Researcher: The target is a rosid Syntaxin N-terminal domain-containing protein: MSFQDLEAGRGLVSSRRDLISGKQDATQAVASGIFQINTAVSSFHRLVNTLGTPKDTAELREKLHKTRQYIGELVKDTSARLKEASETDHHSGISPSKKIADAKLAKDFQAVLREFQKAQRLAAERETAYTPFVPRPTR

The starting nanobody, numbered sequentially along its chain: QVQLQESGGGLVQPGGSLRLSCAASGTFHEFSLRGWYRQAPGKERELVASIFFMMLIEYAESVEGRFTISRDNVKNTLYLQMNSLKPEDTAMYYCRDFMYDSWGQGTQVTVSS

This is the structural model for those sequences.
């Protein structure tokens, strides 16, 4: 019954979901944080790729700096939530599937951090190699 | 903006050890990428080691296994433990914060008998 799939959680699954609910909320917060980091790192990479072009202005470099700081805050928040999720993995009644999911999230977190590190090194190279474009004065 | 001050350089014999420190002051972000560079006479500055978020560590191939980078976010200090030093490690060593593109003034390491 397709309707039973929508309603299946009310009775029997409720008690199991109560045990998993706290785990699932923290795990979902980590997954959301990783997605936000990945999206922001992609934006950061695009800004880095404009360094050395006519779009490379002081205003763009300020945006690059602010984006870098924003990603740092997402990393801080997501790291704290990952630590919180992993601490509940020792609790009685926690399923092996939660432990596996949290381990995967830890690896995914490291992967987005590694991409950010690459982008930061490239930014440093390009910021050193190029000066900001200064439009010719119209007056 | 962040200001960086290196210390711990000096003269040491081959096979010896030194520990470099880089104290940071001003604006601090524990999630900034930080690293150690070195510049030998007549050569370009080269990245020796970097650390991000206390965990993502990279080394130049020439120092891997001999050098260890670490950071202490309470003291806001970056470290480079240098073991099994070789004459080729003789250089001015600089610390860098990538978030603010800041450099220290450098500390000289000289490895000679």
């Amino acid at each position: 019954m397709s309707f039973q799939d929508l309603e299946a959680g009310r009775g029997l699954v409720s008690s199991r979901r109560d045990l998993i609910s706290g785990k699932q909320d923290a795990t979902q917060a980590v997954a959301s944080g990783i997605f936000q980091i990945n999206t922001a790192v992609s934006s950061f990479h695009r800004l880095v790729n404009t360094l050395g072009t006519p779009k490379d202005t002081a205003e763009l470099r300020e945006k690059l700096h602010k984006t870098r700081q924003y990603i740092g805050e997402l990393v801080k928040d997501t790291s704290a939530r990952l630590k919180e999720a992993s601490e509940t993995d020792h609790h009685s009644g926690i399923s092996p599937s939660k432990k596996i999911a949290d381990a995967k999230l830890a690896k995914d977190f490291q992967a987005v951090l590694r991409e950010f590190q690459k982008a930061q090194r490239l930014a440093a190279e390009r910021e050193t190699a190029y000066t900001p474009f200064v439009p010719r004065p119209t007056r | 903006q962040v200001q960086l001050q290196e210390s711990g350089g000096g003269l040491v014999q081959p096979g010896g050890s030194l520990r470099l420190s880089c104290a940071a002051s001003g604006t601090f972000h524990e999630f900034s990428l930080r690293g150690w560079y070195r510049q030998a006479p007549g050569k370009e500055r080269e990245l020796v080691a970097s650390i991000f978020f206390m965990m993502l560590i990279e080394y130049a191939e020439s120092v891997e296994g001999r050098f260890t980078i670490s950071r202490d976010n309470v003291k806001n200090t970056l470290y480079l433990q240098m073991n099994s030093l070789k004459p080729e490690d003789t250089a001015m060593y600089y610390c860098r914060d990538f978030m603010y593109d800041s450099w220290g003034q450098g500390t000289q390491v000289t490895v000679s008998s």

Modeller: All structures and binding effects here are computed predictions, not experimental findings.

Researcher: The first mutant combines L33P in CDR1, E58D in CDR2 and M99Q in CDR3. The starting binder, our template, has no reliable placement, so its contacts are unknown. Is the predicted effect on affinity positive, negative or null?

Modeller: Negative. The mutant has no reliable placement either, so contacts offer no explanation.

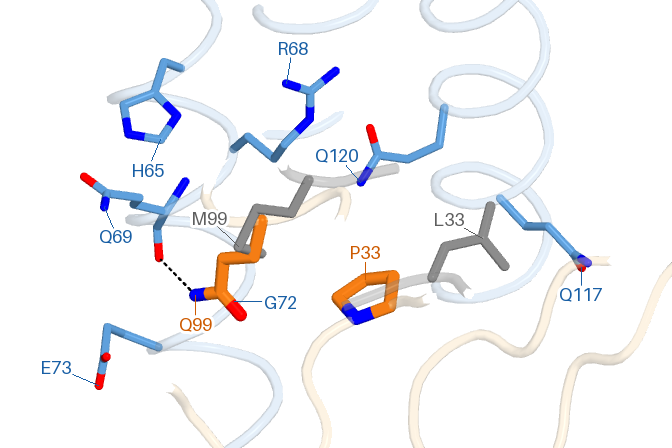
M99Q and L33P near target Gln69, Gly72 and Gln117, with old side chains gray, new ones orange and target residues blue. Dashes in these pictures mark polar contacts in a single prediction; the discussion ignores those that don't recur across predictions.

Researcher: Does M99Q alone leave predicted binding better or worse than the template's?

Modeller: Neither; it looks about equal. Exchanging greasy methionine for polar glutamine leaves the pose unresolved, and the template stays.

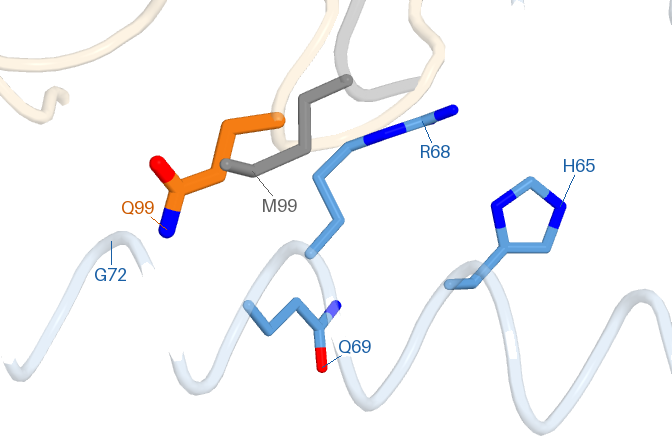
M99Q with target His65, Arg68, Gln69 and Gly72.

Researcher: True or false: F31W, F52V and Y100L, which change an aromatic residue in each CDR, cost predicted binding.

Modeller: True. One ring grows and the others disappear, but without a trustworthy pose I cannot say which matters.

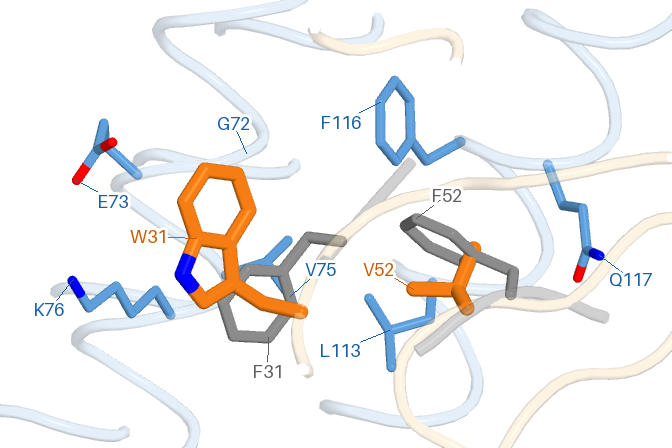
F31W and F52V with target Val75, Lys76, Leu113 and Phe116.

Researcher: Can a mutant with E30R, F31K and L33R, all in CDR1, out-bind the template in the predictions?

Modeller: No, it falls short. The loop becomes much more positive and finds no convincing site.

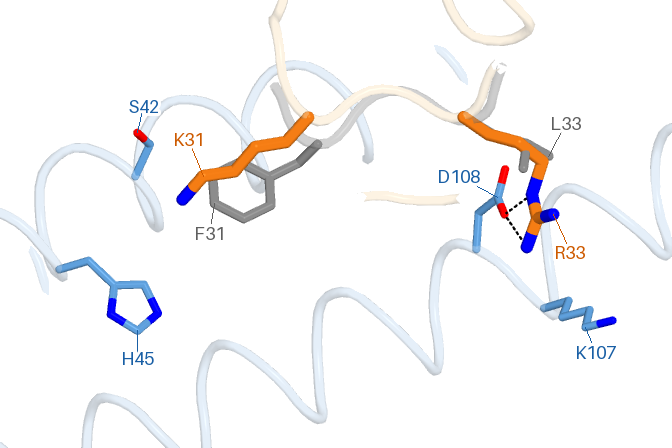
L33R and F31K near target Ser42, His45, Lys107 and Asp108, with the old binder overlaid on the new pose.

Researcher: Is the modelled effect of F31L, L33P and F52Y positive, negative or null?

Modeller: Negative. Proline restricts the backbone and might distort CDR1, but the pose is uncertain and the edits cannot be separated.

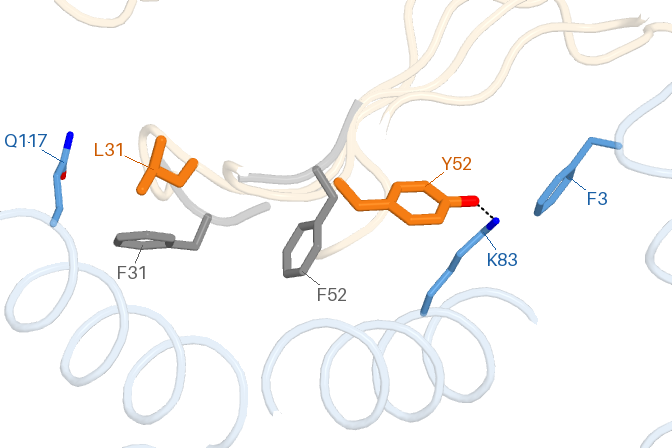
F52Y and F31L near target Phe3, Lys83 and Gln117, with the old binder overlaid on the new pose.

Researcher: Do H29E and L33Y in CDR1, with E58T in CDR2, make expected binding better or worse?

Modeller: Worse. Shifting a negative charge from CDR2 to CDR1 and adding a ring yields no dependable interface to interpret.

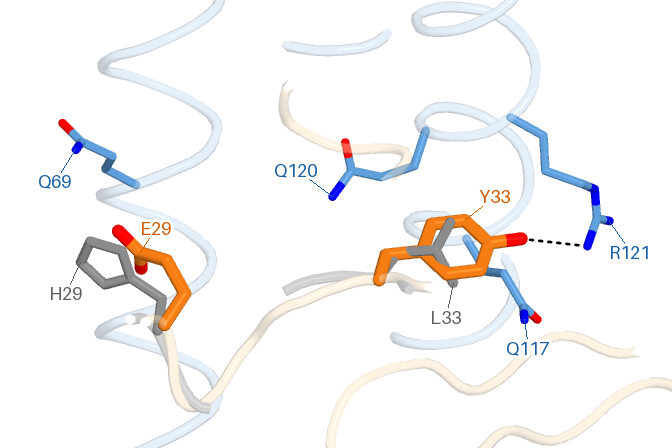
L33Y and H29E with target Gln69, Gln117, Gln120 and Arg121.

Researcher: True or false: E30T, L33R and Y100F would cost some predicted binding.

Modeller: True, and the placement remains unclear. Every mutant so far that replaces the binder's Leu33 fares worse, though always alongside other edits.

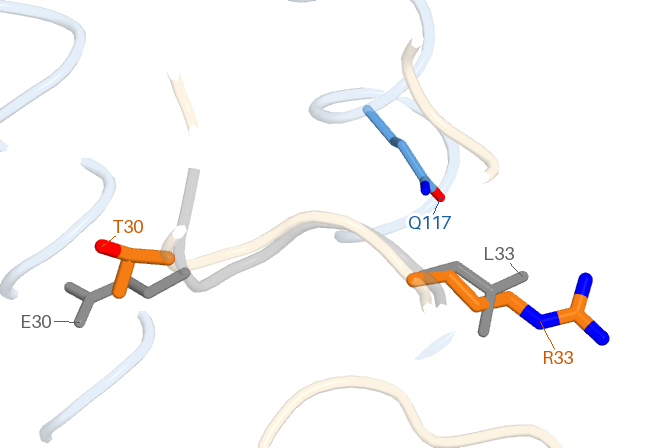
L33R and E30T near target Gln117, with the old binder overlaid on the new pose.

Researcher: Can H29Y in CDR1, with M55N and E58D in CDR2, beat the template's predicted binding?

Modeller: Yes, by a wide margin, and a credible pose appears on the target's helices. The binder's Asp58 forms salt bridges with target Arg114 and Arg121 and a hydrogen bond with Gln117. Its Tyr29 grazes target Glu73 and Lys76, while its Asn55 makes no lasting contact. A carboxylate suits that arginine patch, but E58D was also in the first mutant, so no single edit earns the credit. This becomes the template.

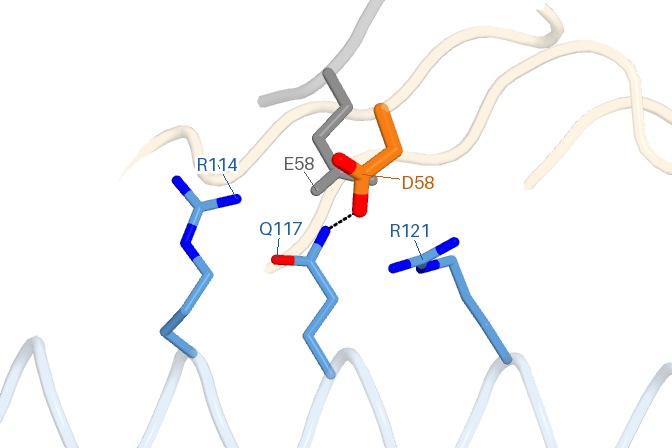
E58D with target Arg114, Gln117 and Arg121.

Researcher: The binder's Met99 now rests against target Gly72. Is the predicted effect of M99Q here positive, negative or null?

Modeller: Positive, so it is carried forward. Gln99 only brushes target His65, Arg68, Gln69 and Gly72. Elsewhere, binder Leu33 gains packing on target Gln117 and binder Tyr37 on Ala124, while binder Phe53 loses it on Leu113. The binder may be settling differently, which could explain why the same edit made little difference before there was a defined pose.

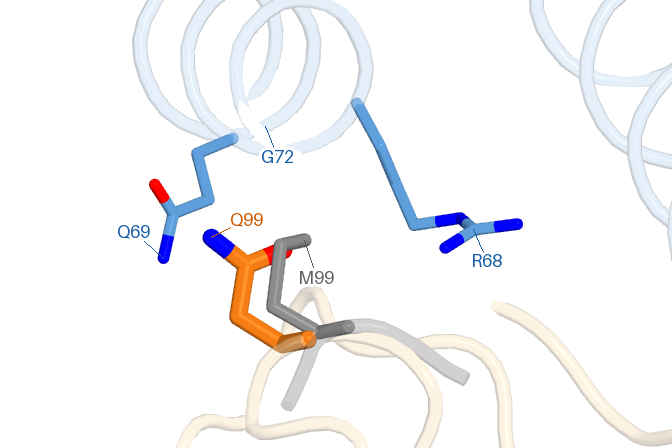
M99Q with target Arg68, Gln69 and Gly72.

Researcher: The binder's Leu33 lies against target Gln117 and Gln120. Does L33R leave modelled binding better or worse?

Modeller: Far worse, and the reliable pose vanishes. Arginine probably fits badly in leucine's space and brings positive charge close to target Lys118 and Arg121.

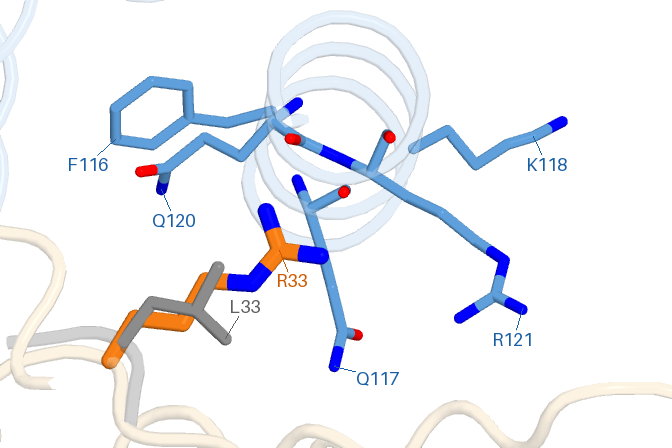
L33R near target Gln117, Lys118, Gln120 and Arg121, with the mutant overlaid on the earlier pose.

Researcher: Binder Ile57, in CDR2, hardly reaches target Gln117. True or false: I57K costs predicted binding.

Modeller: False; it gains binding and joins the template. Lys57 has the same marginal contact, so the contacts do not explain the gain. Lysine may simply suit an exposed position better.

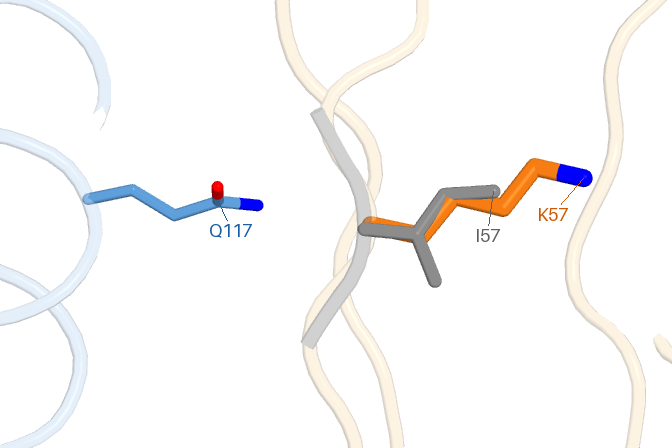
I57K with target Gln117.

Researcher: Binder Tyr100, in CDR3, only skims target His65. Can Y100N out-bind the template in the predictions?

Modeller: No, it ties, and the template keeps tyrosine. Asn100 skims the same histidine, suggesting that the ring contributes little at this edge.

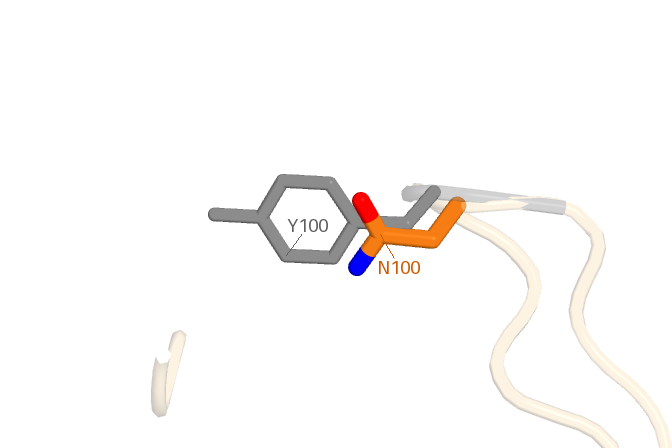
Y100N, with no target residue close enough to be drawn.

Researcher: Binder Phe31 packs against target Val75, Lys76 and Ser79, and binder Phe53 against Ser79, Phe109 and Leu113. Is the predicted effect of F31L with F53W positive, negative or null?

Modeller: Strongly negative. Leu31 keeps only Val75, and Trp53 loses Ser79. Binder Tyr29 loses a hydrogen bond to target Glu73, binder Leu47 loses one to Arg121, and binder Leu33 slips off Gln117. New packing on target Gly72 and Ala124 does not compensate. Shrinking one side chain while enlarging the other may unseat the binder.

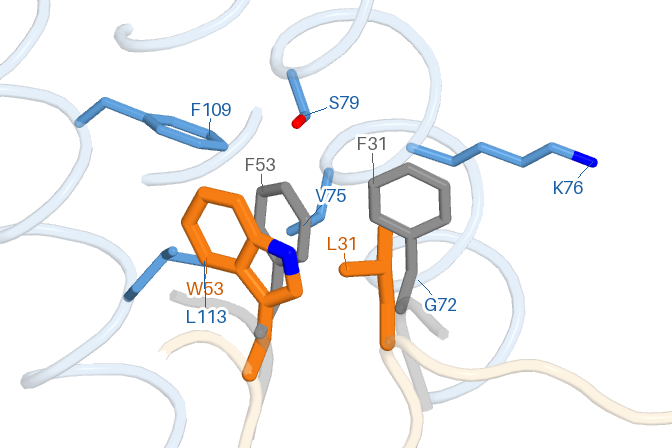
F53W and F31L with target Val75, Lys76, Ser79, Phe109 and Leu113.

Researcher: Does F31I alone, replacing that ring on target Val75, Lys76 and Ser79, make expected binding better or worse?

Modeller: Worse. Ile31 keeps Val75 and Lys76 but trades Ser79 for Gly72, and binder Tyr29 loses its hydrogen bonds to target Glu73 and the Gly72 backbone. Phenylalanine's reach and flat face probably help position the loop.

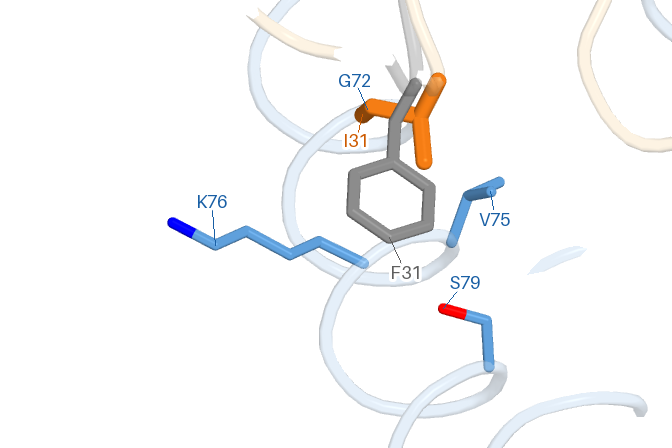
F31I with target Gly72, Val75, Lys76 and Ser79.

Researcher: Binder Tyr29 makes those hydrogen bonds and leans on target Lys76. Binder Asp58 packs against target Gln117 and forms a salt bridge with Arg121, while binder Asp101 grazes His65. True or false: Y29L, D58S and D101S cost predicted binding.

Modeller: True, a great deal. Leu29 has no stable contact, Ser58 hydrogen-bonds to Arg121 without the charge pairing, and Ser101 just brushes target Arg68. Binder Phe31 also loses target Val75 and Ser79. Weakening polar anchors at both ends of the site is a likely cause, though their shares are unknown.

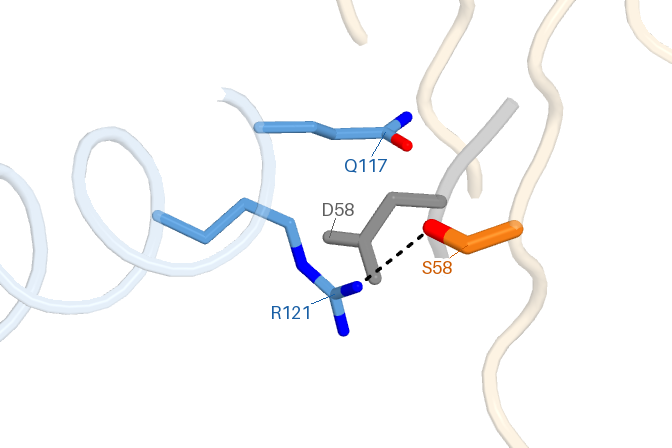
D58S with target Gln117 and Arg121.

Researcher: Binder Phe53 sits against target Ser79, Phe109 and Leu113, and binder Gln99 now hydrogen-bonds to the backbone of target Gln69. Can F53H with Q99Y surpass the template's predicted binding?

Modeller: Yes, and both are kept. His53 retains that packing, adds target Val75 and hydrogen-bonds to Ser79. Tyr99 packs on Gln69, makes a backbone hydrogen bond with it, and also hydrogen-bonds to target Glu73. Rings with polar groups seem suited to these partly polar surfaces, although either edit could drive the gain.

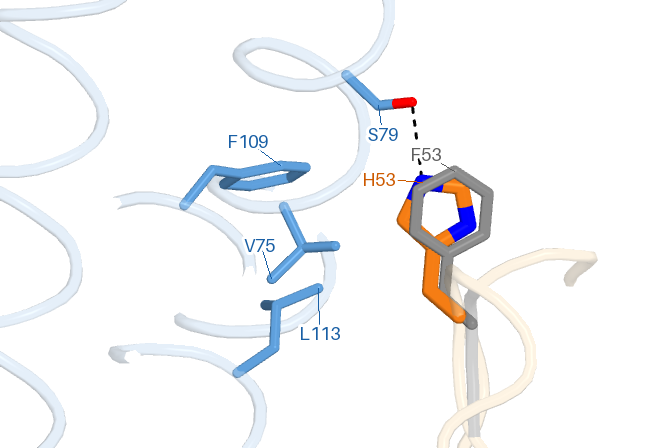
F53H with target Val75, Ser79, Phe109 and Leu113.

Researcher: Binder Tyr29 packs on target Gly72 and Lys76 and hydrogen-bonds to Gly72 and Glu73. Binder Phe31 covers target Val75, Lys76 and Ser79, and binder Phe52 covers Leu113, Phe116 and Gln117. Is the modelled effect of Y29F, F31L and F52L positive, negative or null?

Modeller: Negative. Phe29 keeps the packing but, lacking a hydroxyl, loses the hydrogen bonds. Leu31 no longer reaches Ser79, nor Leu52 Phe116. Packing of binder Leu33 on target Gln117 and binder Glu44 on Thr128 also goes. Each loss plausibly contributes.

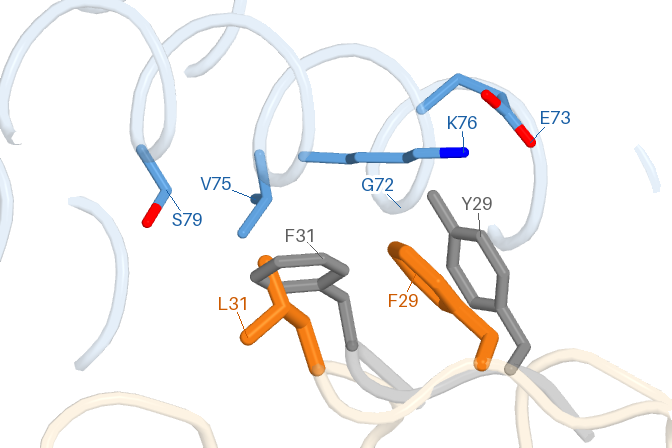
Y29F and F31L with target Gly72, Glu73, Val75, Lys76 and Ser79.

Researcher: Which design is best overall?

Modeller: The one carrying H29Y, F53H, M55N, I57K, E58D and M99Y, with a confident modelled interface and far better predicted binding than the start: QVQLQESGGGLVQPGGSLRLSCAASGTFYEFSLRGWYRQAPGKERELVASIFHMNLKDYAESVEGRFTISRDNVKNTLYLQMNSLKPEDTAMYYCRDFYYDSWGQGTQVTVSS

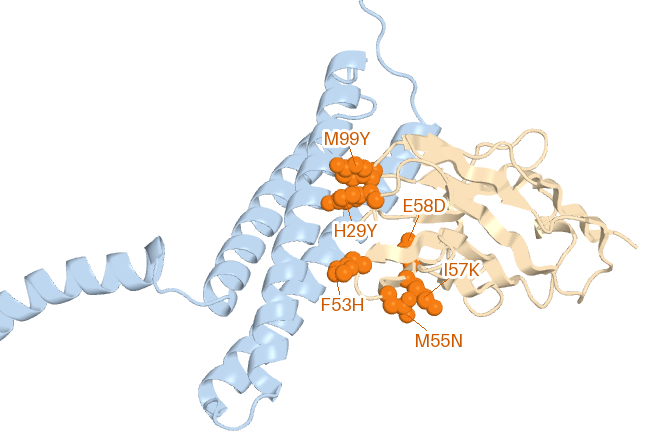
The final complex, with the target pale blue, the binder pale orange and side chains that differ from the start as orange spheres.

Researcher: What does this target want from a binder?

Modeller: The predictions favor rings along the target helix from Gln69 to Ser79: phenylalanine at binder position 31, and rings that can hydrogen-bond at 29, 53 and 99. The target's hydrophobic patch of Phe109, Leu113 and Phe116 is covered by binder Phe52, His53, Met54 and Leu56. Near target Gln117 and Arg121, the predictions favor leucine at binder position 33 and aspartate at 58. Binder Tyr37 and Leu47 extend the interface to target Ala124, and binder Arg96 pairs with target Glu127, though these binder residues are untested. At the margins, binder positions 57 and 100 accept polar side chains.

The predictions argue against arginine at binder position 33 and aliphatic replacements for its Phe31. Less certainly, since these edits come in groups, they disfavor tryptophan at 53 and removing the hydroxyl at 29, the ring at 52 or the negative charge at 58.